Nanobody design against a DUF4314 domain-containing protein from Eubacteriales

Target sequence: MGFPKRKIVEKIRKDYPVGCEVVLDRMEDVQAPPVGTHGTVKSVDDTGSIKVAWRTGGSLRVVYGEDACHRIDTDAIVKEFLDGYGKTQAGGSCPRCGSPMPHLEHHAVSRRAHLIVCDLCGTEEALEDAGMSEKKPLFTWEAWKERGK

Starting nanobody, numbered sequentially along the chain like the target: QVQLQESGGGLVQPGGSLRLSCAASGFDIRGYAVGWFRQAPGKEREFVAASYELIGITNYADSVKGRFTISTDNAKNTVYLQMNSLNSGDTAVYYCAAVDLNFVVLNPDSVEFYWGQGTQVTVSS

Predicted structure:
């Protein structure tokens, strides 16, 4: 199986954005996680292979044409993480955009999870609910992308 | 009494430009999210562009990015939509809309728009 053409690689990158959740379907490697293991996409390289941070540890790639995975609906998983983040939230960085929030007072309560976001992000969520912006997927939030670092 | 009145629609050739205006009365546009939606025959109304000047936000639908520009003139309490590089897919009735975002933040299930009556834009050769 040869490497896919650029058009196919571009489609794989669109279908597997960084931060989305996948489940392993097939990987023939002695170090592979079990089939059914969850992982988070870290990148898609120029060969169409998907680098995944597996829940069991490690980052073996899903090799185009040899291995297989599929996306799952990450909304519930990411929301559970964000709600947990909010339980001990202190001044620092906005979980949605990463902007500084040195104090939590007078910032916005998120419409997406039980936590505080900066005023800009709160306004953007309100615009989304009003239909005046496209919704930002939860897996693109900075707190999710930076988890474990 | 809150009112929104659109103007500036018309017939234009492909590649042409139009500027839509939306004069607001009964409220200050600086305190509201204001924007444009459009509806082509047989289609659902779709988002085009929005502005919330209080914190400097502008948003555009992907289909109009780079071609359309929303702006405001606070002295005239008016919202504009500059439409460039028009194509047949832009043919629609364009509606001005306003919503109080503070109300939406506090009452997420109760979003109430003020709507204009619409202005027709037709792009044909």
């Amino acid at each position: 199986m040869g490497f896919p053409k650029r058009k196919i690689v571009e489609k794989i990158r669109k279908d597997y954005p960084v931060g989305c959740e996948v489940v392993l379907d097939r990987m023939e490697d002695v170090q592979a996680p079990p089939v059914g293991t969850h992982g988070t996409v870290k990148s898609v390289d120029d060969t169409g292979s998907i680098k995944v941070a597996w829940r069991t540890g490690g980052s073996l790639r899903v090799v185009y044409g040899e291995d297989a995975c599929h996306r799952i609906d990450t909304d519930a998983i990411v929301k559970e993480f964000l709600d947990g983040y909010g339980k001990t939230q202190a001044g620092g960085s906005c979980p949605r955009c990463g902007s500084p929030m040195p104090h939590l007072e007078h910032h916005a309560v998120s419409r997406r999870a039980h936590l505080i976001v900066c005023d800009l992000c709160g306004t953007e969520e309100a615009l989304e609910d009003a239909g005046m912006s496209e919704k930002k997927p939860l897996f693109t939030w900075e707190a999710w992308k930076e988890r474990g670092k | 009494q809150v009112q929104l009145q659109e103007s500036g629609g018309g017939l234009v050739q492909p590649g042409g430009s139009l500027r839509l205006s939306c004069a607001a009365s009964g409220f200050d546009i600086r305190g509201y999210a204001v924007g444009w939606f459009r509806q082509a025959p047989g289609k659902e109304r779709e988002f085009v562009a929005a502005s919330y000047e209080l914190i400097g936000i502008t948003n555009y639908a992907d289909s109009v990015k780079g071609r359309f520009t929303i702006s405001t003139d606070n002295a005239k309490n008016t919202v504009y939509l500059q439409m460039n590089s028009l194509n047949s897919g832009d043919t629609a009735v364009y509606y001005c809309a306003a919503v109080d975002l503070n109300f939406v933040v506090l009452n997420p299930d109760s979003v109430e728009f003020y709507w204009g009556q619409g202005t027709q834009v037709t792009v044909s050769s």

All structures and binding effects described here are computed predictions, and none is an experimental measurement.

Round 1. The swap I55->L in CDR2 leaves computed binding essentially unchanged. The binder's isoleucine rests against target L120 and T123, both in helical parts of the site, and leucine reaches the same residues. The two side chains are equal in size and similarly hydrophobic, so this patch seems indifferent to where the branch falls. The starting design remains the parent sequence.

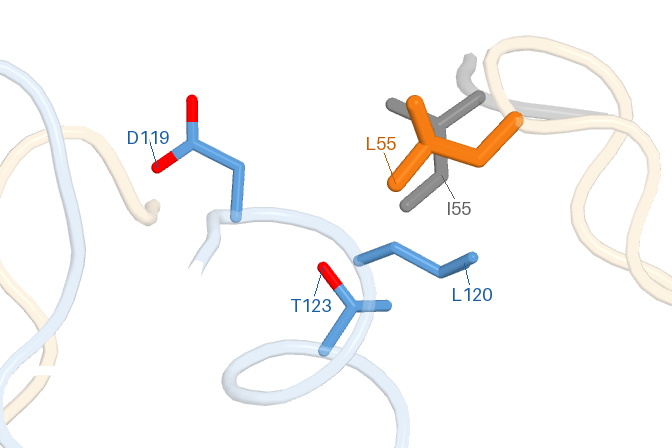
The I55->L swap beside target D119, L120 and T123, with the old side chain in gray, the new one in orange and target residues in blue. These views use one predicted model apiece and draw its polar contacts as dashes; the text counts only contacts that most of the models share.

Round 2. V99->I, in CDR3, is predicted to have no appreciable effect on binding. Valine touches target M132, a loop residue that also meets binder F37, F47, A50 and F113. Isoleucine keeps this contact, but its additional carbon finds no new partner, which may be why nothing is gained. The parent sequence keeps V99.

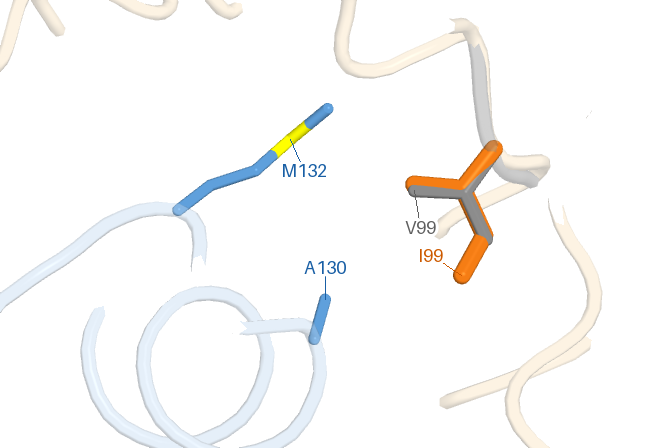
V99->I near target A130 and M132, with the old binder superimposed on the new pose.

Round 3. Y52->W in CDR2 is combined with P108->I and F113->W in CDR3, and the variant ranks worse. In the parent sequence, Y52 lies against target T123, P108 only grazes target R111, and F113 covers target A130 and M132. The variant cannot be placed on the target with confidence, so its contacts are unknown. The larger tryptophan rings could crowd the interface, or the loss of proline could loosen CDR3, but the effects cannot be separated. None of these swaps is kept.

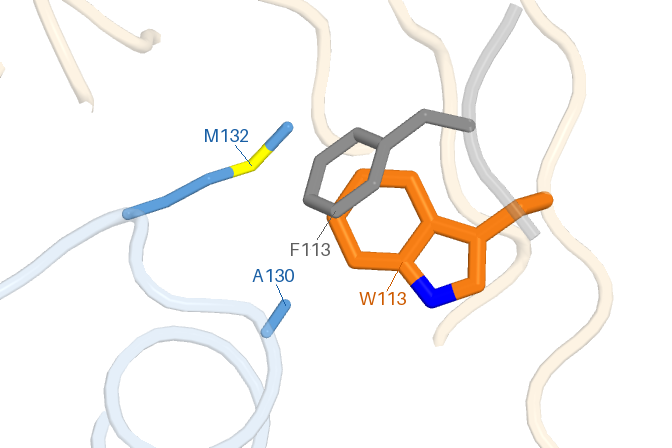
F113->W shown with target A130 and M132.

Round 4. Together, A50->M in CDR2 and V99->L in CDR3 are predicted to improve binding. The short alanine reaches only target M132, whereas methionine spans both M132 and target L127. Leucine at 99 trades valine's contact with M132 for glancing ones with target L127, A130 and M132. Elsewhere in CDR3, the backbone of S110 gains a hydrogen bond to target R111 and binder V111 picks up target D129, while L101 loses target A126. Fuller hydrophobic packing between L127 and M132 is a plausible explanation, although neither swap is tested alone and the loop's other changes may contribute. The double variant becomes the parent sequence.

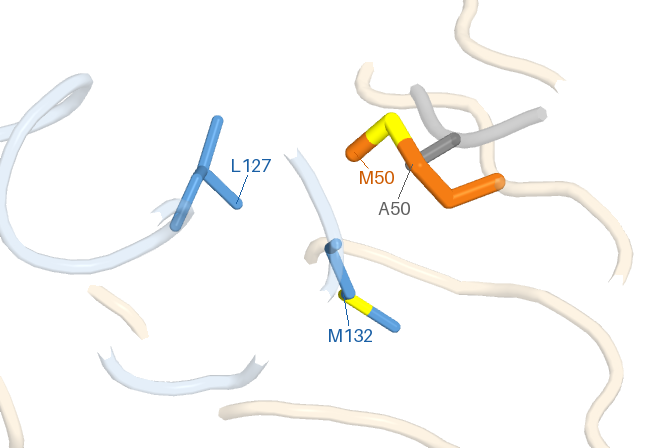
A50->M with target L127 and M132.

Round 5. With M50->L in CDR2, computed binding goes down. Leucine still meets target L127 and M132, just as methionine does, so the contacts alone do not explain the drop. One possibility is shape: the longer, unbranched methionine can bend to fit between neighbors in a way that a forked side chain cannot. M50 stays.

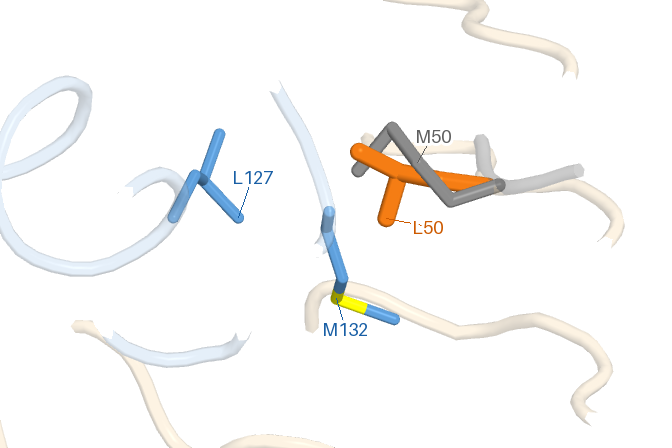
M50->L next to target L127 and M132.

Round 6. The CDR2 swap N59->F is expected to reduce affinity sharply. In the parent sequence, the asparagine makes a hydrogen bond to the backbone of target M132, adding a directional, polar link to the residue that so many hydrophobic side chains surround. Phenylalanine has no group that can make this bond and is considerably bulkier. No reliable bound arrangement emerges for the variant, so the lost bond and the added bulk are both candidate causes. The swap is dropped.

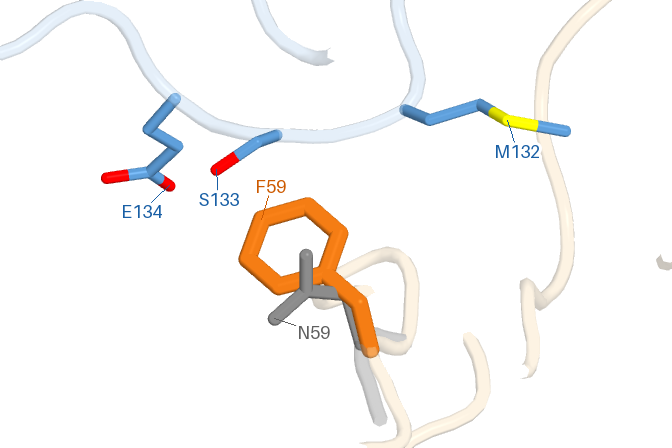
N59->F near target M132, S133 and E134, with the variant superimposed on the earlier design's pose.

Round 7. N59->Y, at the same CDR2 position, ranks far worse than the parent sequence. Once more the model is unsure where the nanobody sits. Tyrosine can form hydrogen bonds, but its hydroxyl lies at the far end of a rigid ring, probably too distant to stand in for the asparagine amide at the backbone of target M132. The two aromatic variants together suggest that this position needs a compact polar group with the proper reach. N59 is retained.

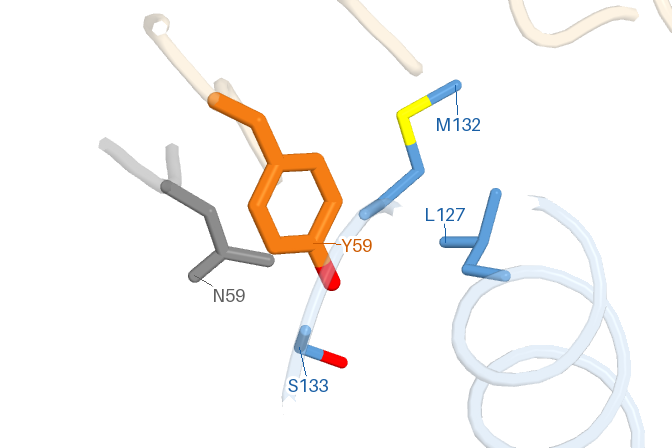
N59->Y shown with target L127, M132 and S133.

Round 8. F113->Y in CDR3 is computed to be unfavorable. Phenylalanine contacts target A130 and M132. Tyrosine stays against A130 and adds a hydrogen bond to its backbone, but it no longer reaches M132, and binder V111 loses touch with target D129. The hydroxyl may pull the ring into a less comfortable position, or cost more to remove from water than the bond repays. A new hydrogen bond is therefore no guarantee of better predicted binding. The parent sequence is unchanged.

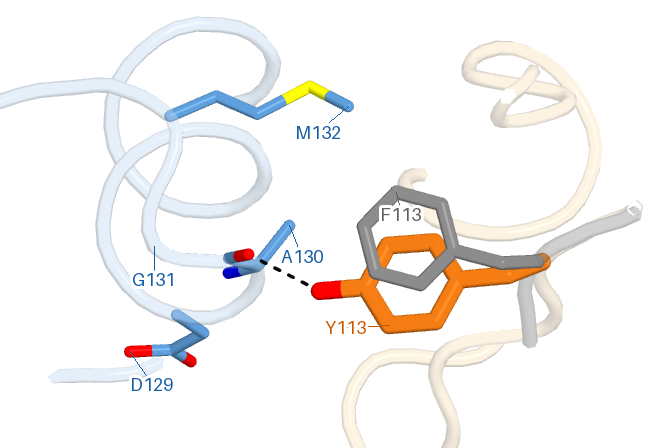
F113->Y beside target D129, A130, G131 and M132.

Round 9. This round brings together I57->F in CDR2 with V104->A and V111->T in CDR3, and computed binding goes up. Phenylalanine at 57 keeps isoleucine's contact with target L127 while offering it a broader face. Alanine at 104 gives up valine's contact with target A126 but preserves the hydrogen bond to target R111, which comes from the backbone and needs no large side chain. At binder position 111, threonine stays against target A130, lets go of target D129 in this model, and forms a hydrogen bond to target R111. Threonine has nearly the shape of valine, so it can add a polar partner for the arginine without adding bulk. Binder L101 also gains target T123, and binder V105 gains target A108. Any of these changes could account for the result, and all three swaps enter the parent sequence as a set.

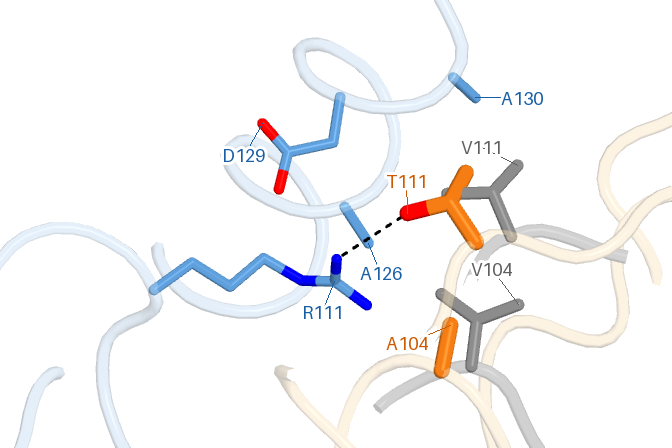
V111->T and V104->A among target R111, A126, D129 and A130.

Round 10. F113->L in CDR3 is expected to enhance affinity. Leucine retains the contact with target A130 and gives up the one with M132. At the same time, framework residue F37 gains target G131, and binder L99 comes to rest against target A126. A smaller nonpolar side chain may let the surrounding residues settle closer to the target. Tyrosine also lost M132 in round 8, with the opposite outcome, so the size and polarity of this side chain appear more important than that particular contact. L113 is carried forward.

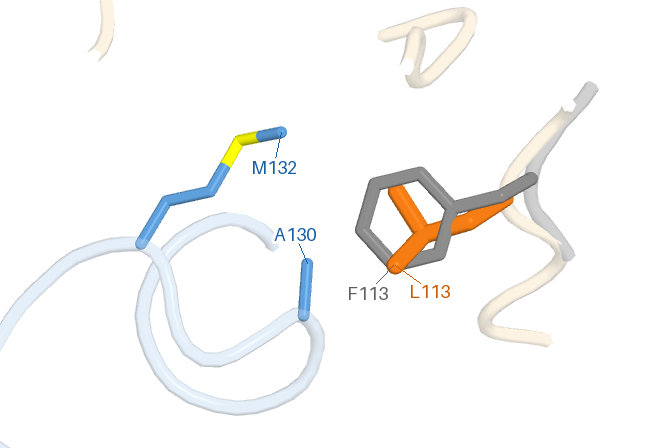
F113->L with target A130 and M132.

Round 11. The CDR3 swap L101->V ranks better. Leucine touches target T123 and L127, while the shorter valine touches only T123. Nothing new is gained, so the contacts give no direct explanation. Since binder M50 and F57 already cover L127, trimming this side chain may relieve crowding at little cost. The parent sequence now includes V101.

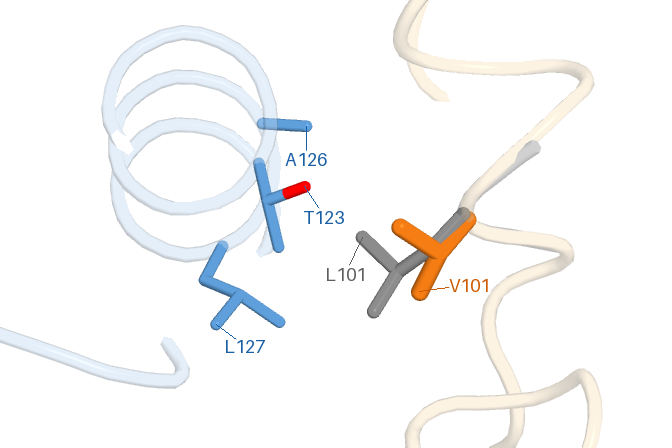
L101->V beside target T123, A126 and L127.

Round 12. Computed binding holds about level with L113->V in CDR3. Valine, like leucine, sits against target A130. This agrees with the idea that a modest aliphatic side chain is enough here, and that shrinking it beyond leucine brings no further benefit. The parent sequence keeps L113.

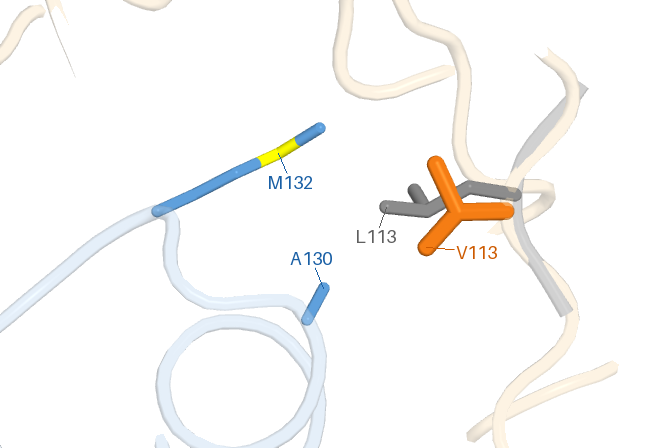
L113->V near target A130 and M132.

Round 13. T111->R, in the binder's CDR3, is computed to be roughly neutral. In the current parent sequence, threonine makes a hydrogen bond to target R111 and touches target D129 and A130. The new arginine lies along D129 and forms a salt bridge with it, but loses the hydrogen bond and the A130 contact, and brings its positive charge close to that of target R111. Binder L99 also picks up target L127. Attraction and repulsion plausibly cancel, as can happen when a charge is placed near target residues of both signs. T111 stays.

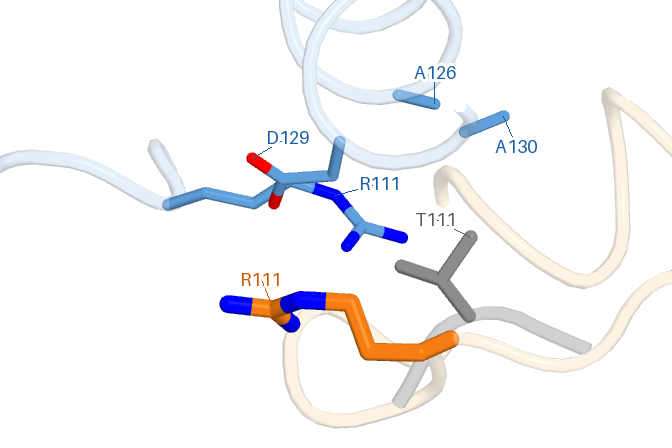
The binder's T111->R swap among target R111, A126, D129 and A130.

Round 14. For S110->E in CDR3, the ranking hardly moves. Serine's hydrogen bond to target R111 uses the binder's backbone, and glutamate keeps it. An acidic residue might seem a natural partner for that arginine, but no salt bridge forms, and the only addition is a contact between binder L99 and target A130. The side chain at 110 probably points away from the target. The swap is not adopted.

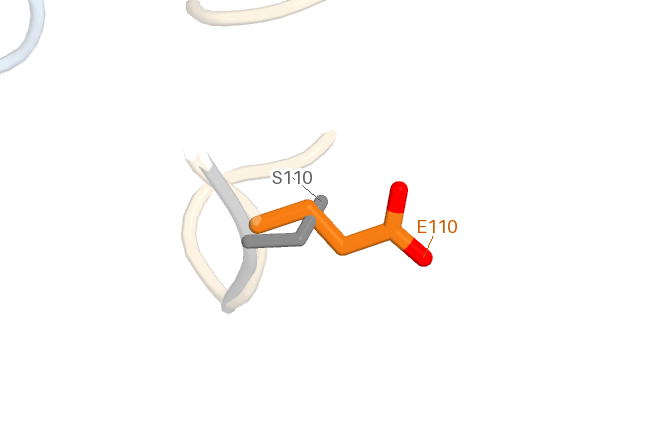
S110->E, with no target residue near enough to be drawn.

Round 15. G35->L in CDR1, paired with F57->E in CDR2, is predicted to impair binding. Leucine at 35 only brushes target M132, as glycine does. Glutamate at 57 loses phenylalanine's contact with target L127 and finds no consistent partner, in keeping with the poor match between a carboxylate and a hydrophobic surface. The arrangement around M132 changes too: binder F37 loses it, and binder N59 touches it but no longer hydrogen bonds to its backbone. Either the bulk at 35 or the charge at 57 could be responsible. Neither swap is kept.

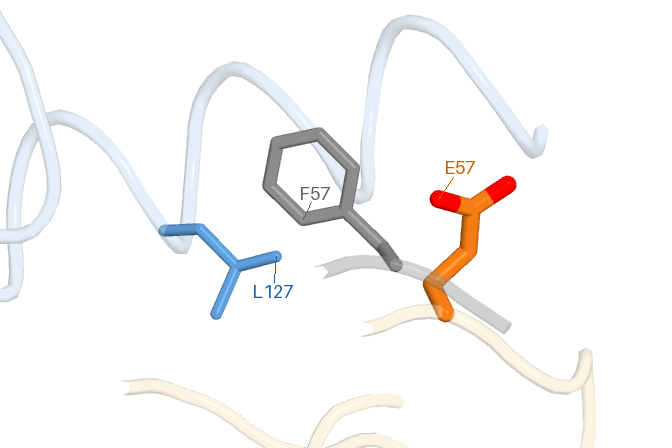
F57->E beside target L127.

The best design overall is the parent sequence from round 11, which carries A50->M, I57->F, V99->L, L101->V, V104->A, V111->T and F113->L. It ranks far better than the starting nanobody, and its interface is predicted with confidence.

Final sequence: QVQLQESGGGLVQPGGSLRLSCAASGFDIRGYAVGWFRQAPGKEREFVAMSYELIGFTNYADSVKGRFTISTDNAKNTVYLQMNSLNSGDTAVYYCAALDVNFAVLNPDSTELYWGQGTQVTVSS

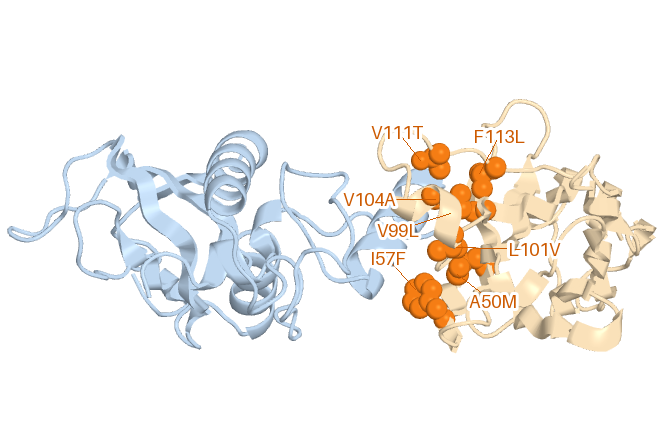
The whole final complex, with the target in pale blue, the binder in pale orange and the side chains that differ from the start as orange spheres.

The predictions favor a binder that covers the target's hydrophobic surface and secures it with well-placed hydrogen bonds. Target M132 is central, surrounded by binder framework F37 and F47 and by M50, where flexible methionine does better than leucine. Compact, polar N59 bonds to the M132 backbone. On the target's helical surface, L127 meets binder M50 and F57, T123 meets Y52 and V101, A126 meets L99, and A130 meets L113. Modest aliphatic side chains are favored in this part of CDR3: valine at 101, and leucine or valine at 113. Target R111 is held by the binder's backbone at 104, 108 and 110 and by the small, polar T111.

The predictions argue most strongly against aromatic rings at binder position 59, and also against aromatics at 113 and leucine at 50. Tryptophans at 52 and 113 with loss of P108, and bulk at 35 with a negative charge at 57, are disfavored as combinations, with the individual causes unresolved. Arginine at binder position 111 and glutamate at 110 bring no computed gain, so close nonpolar fit and preserved backbone hydrogen bonds look more useful against this target than added charge.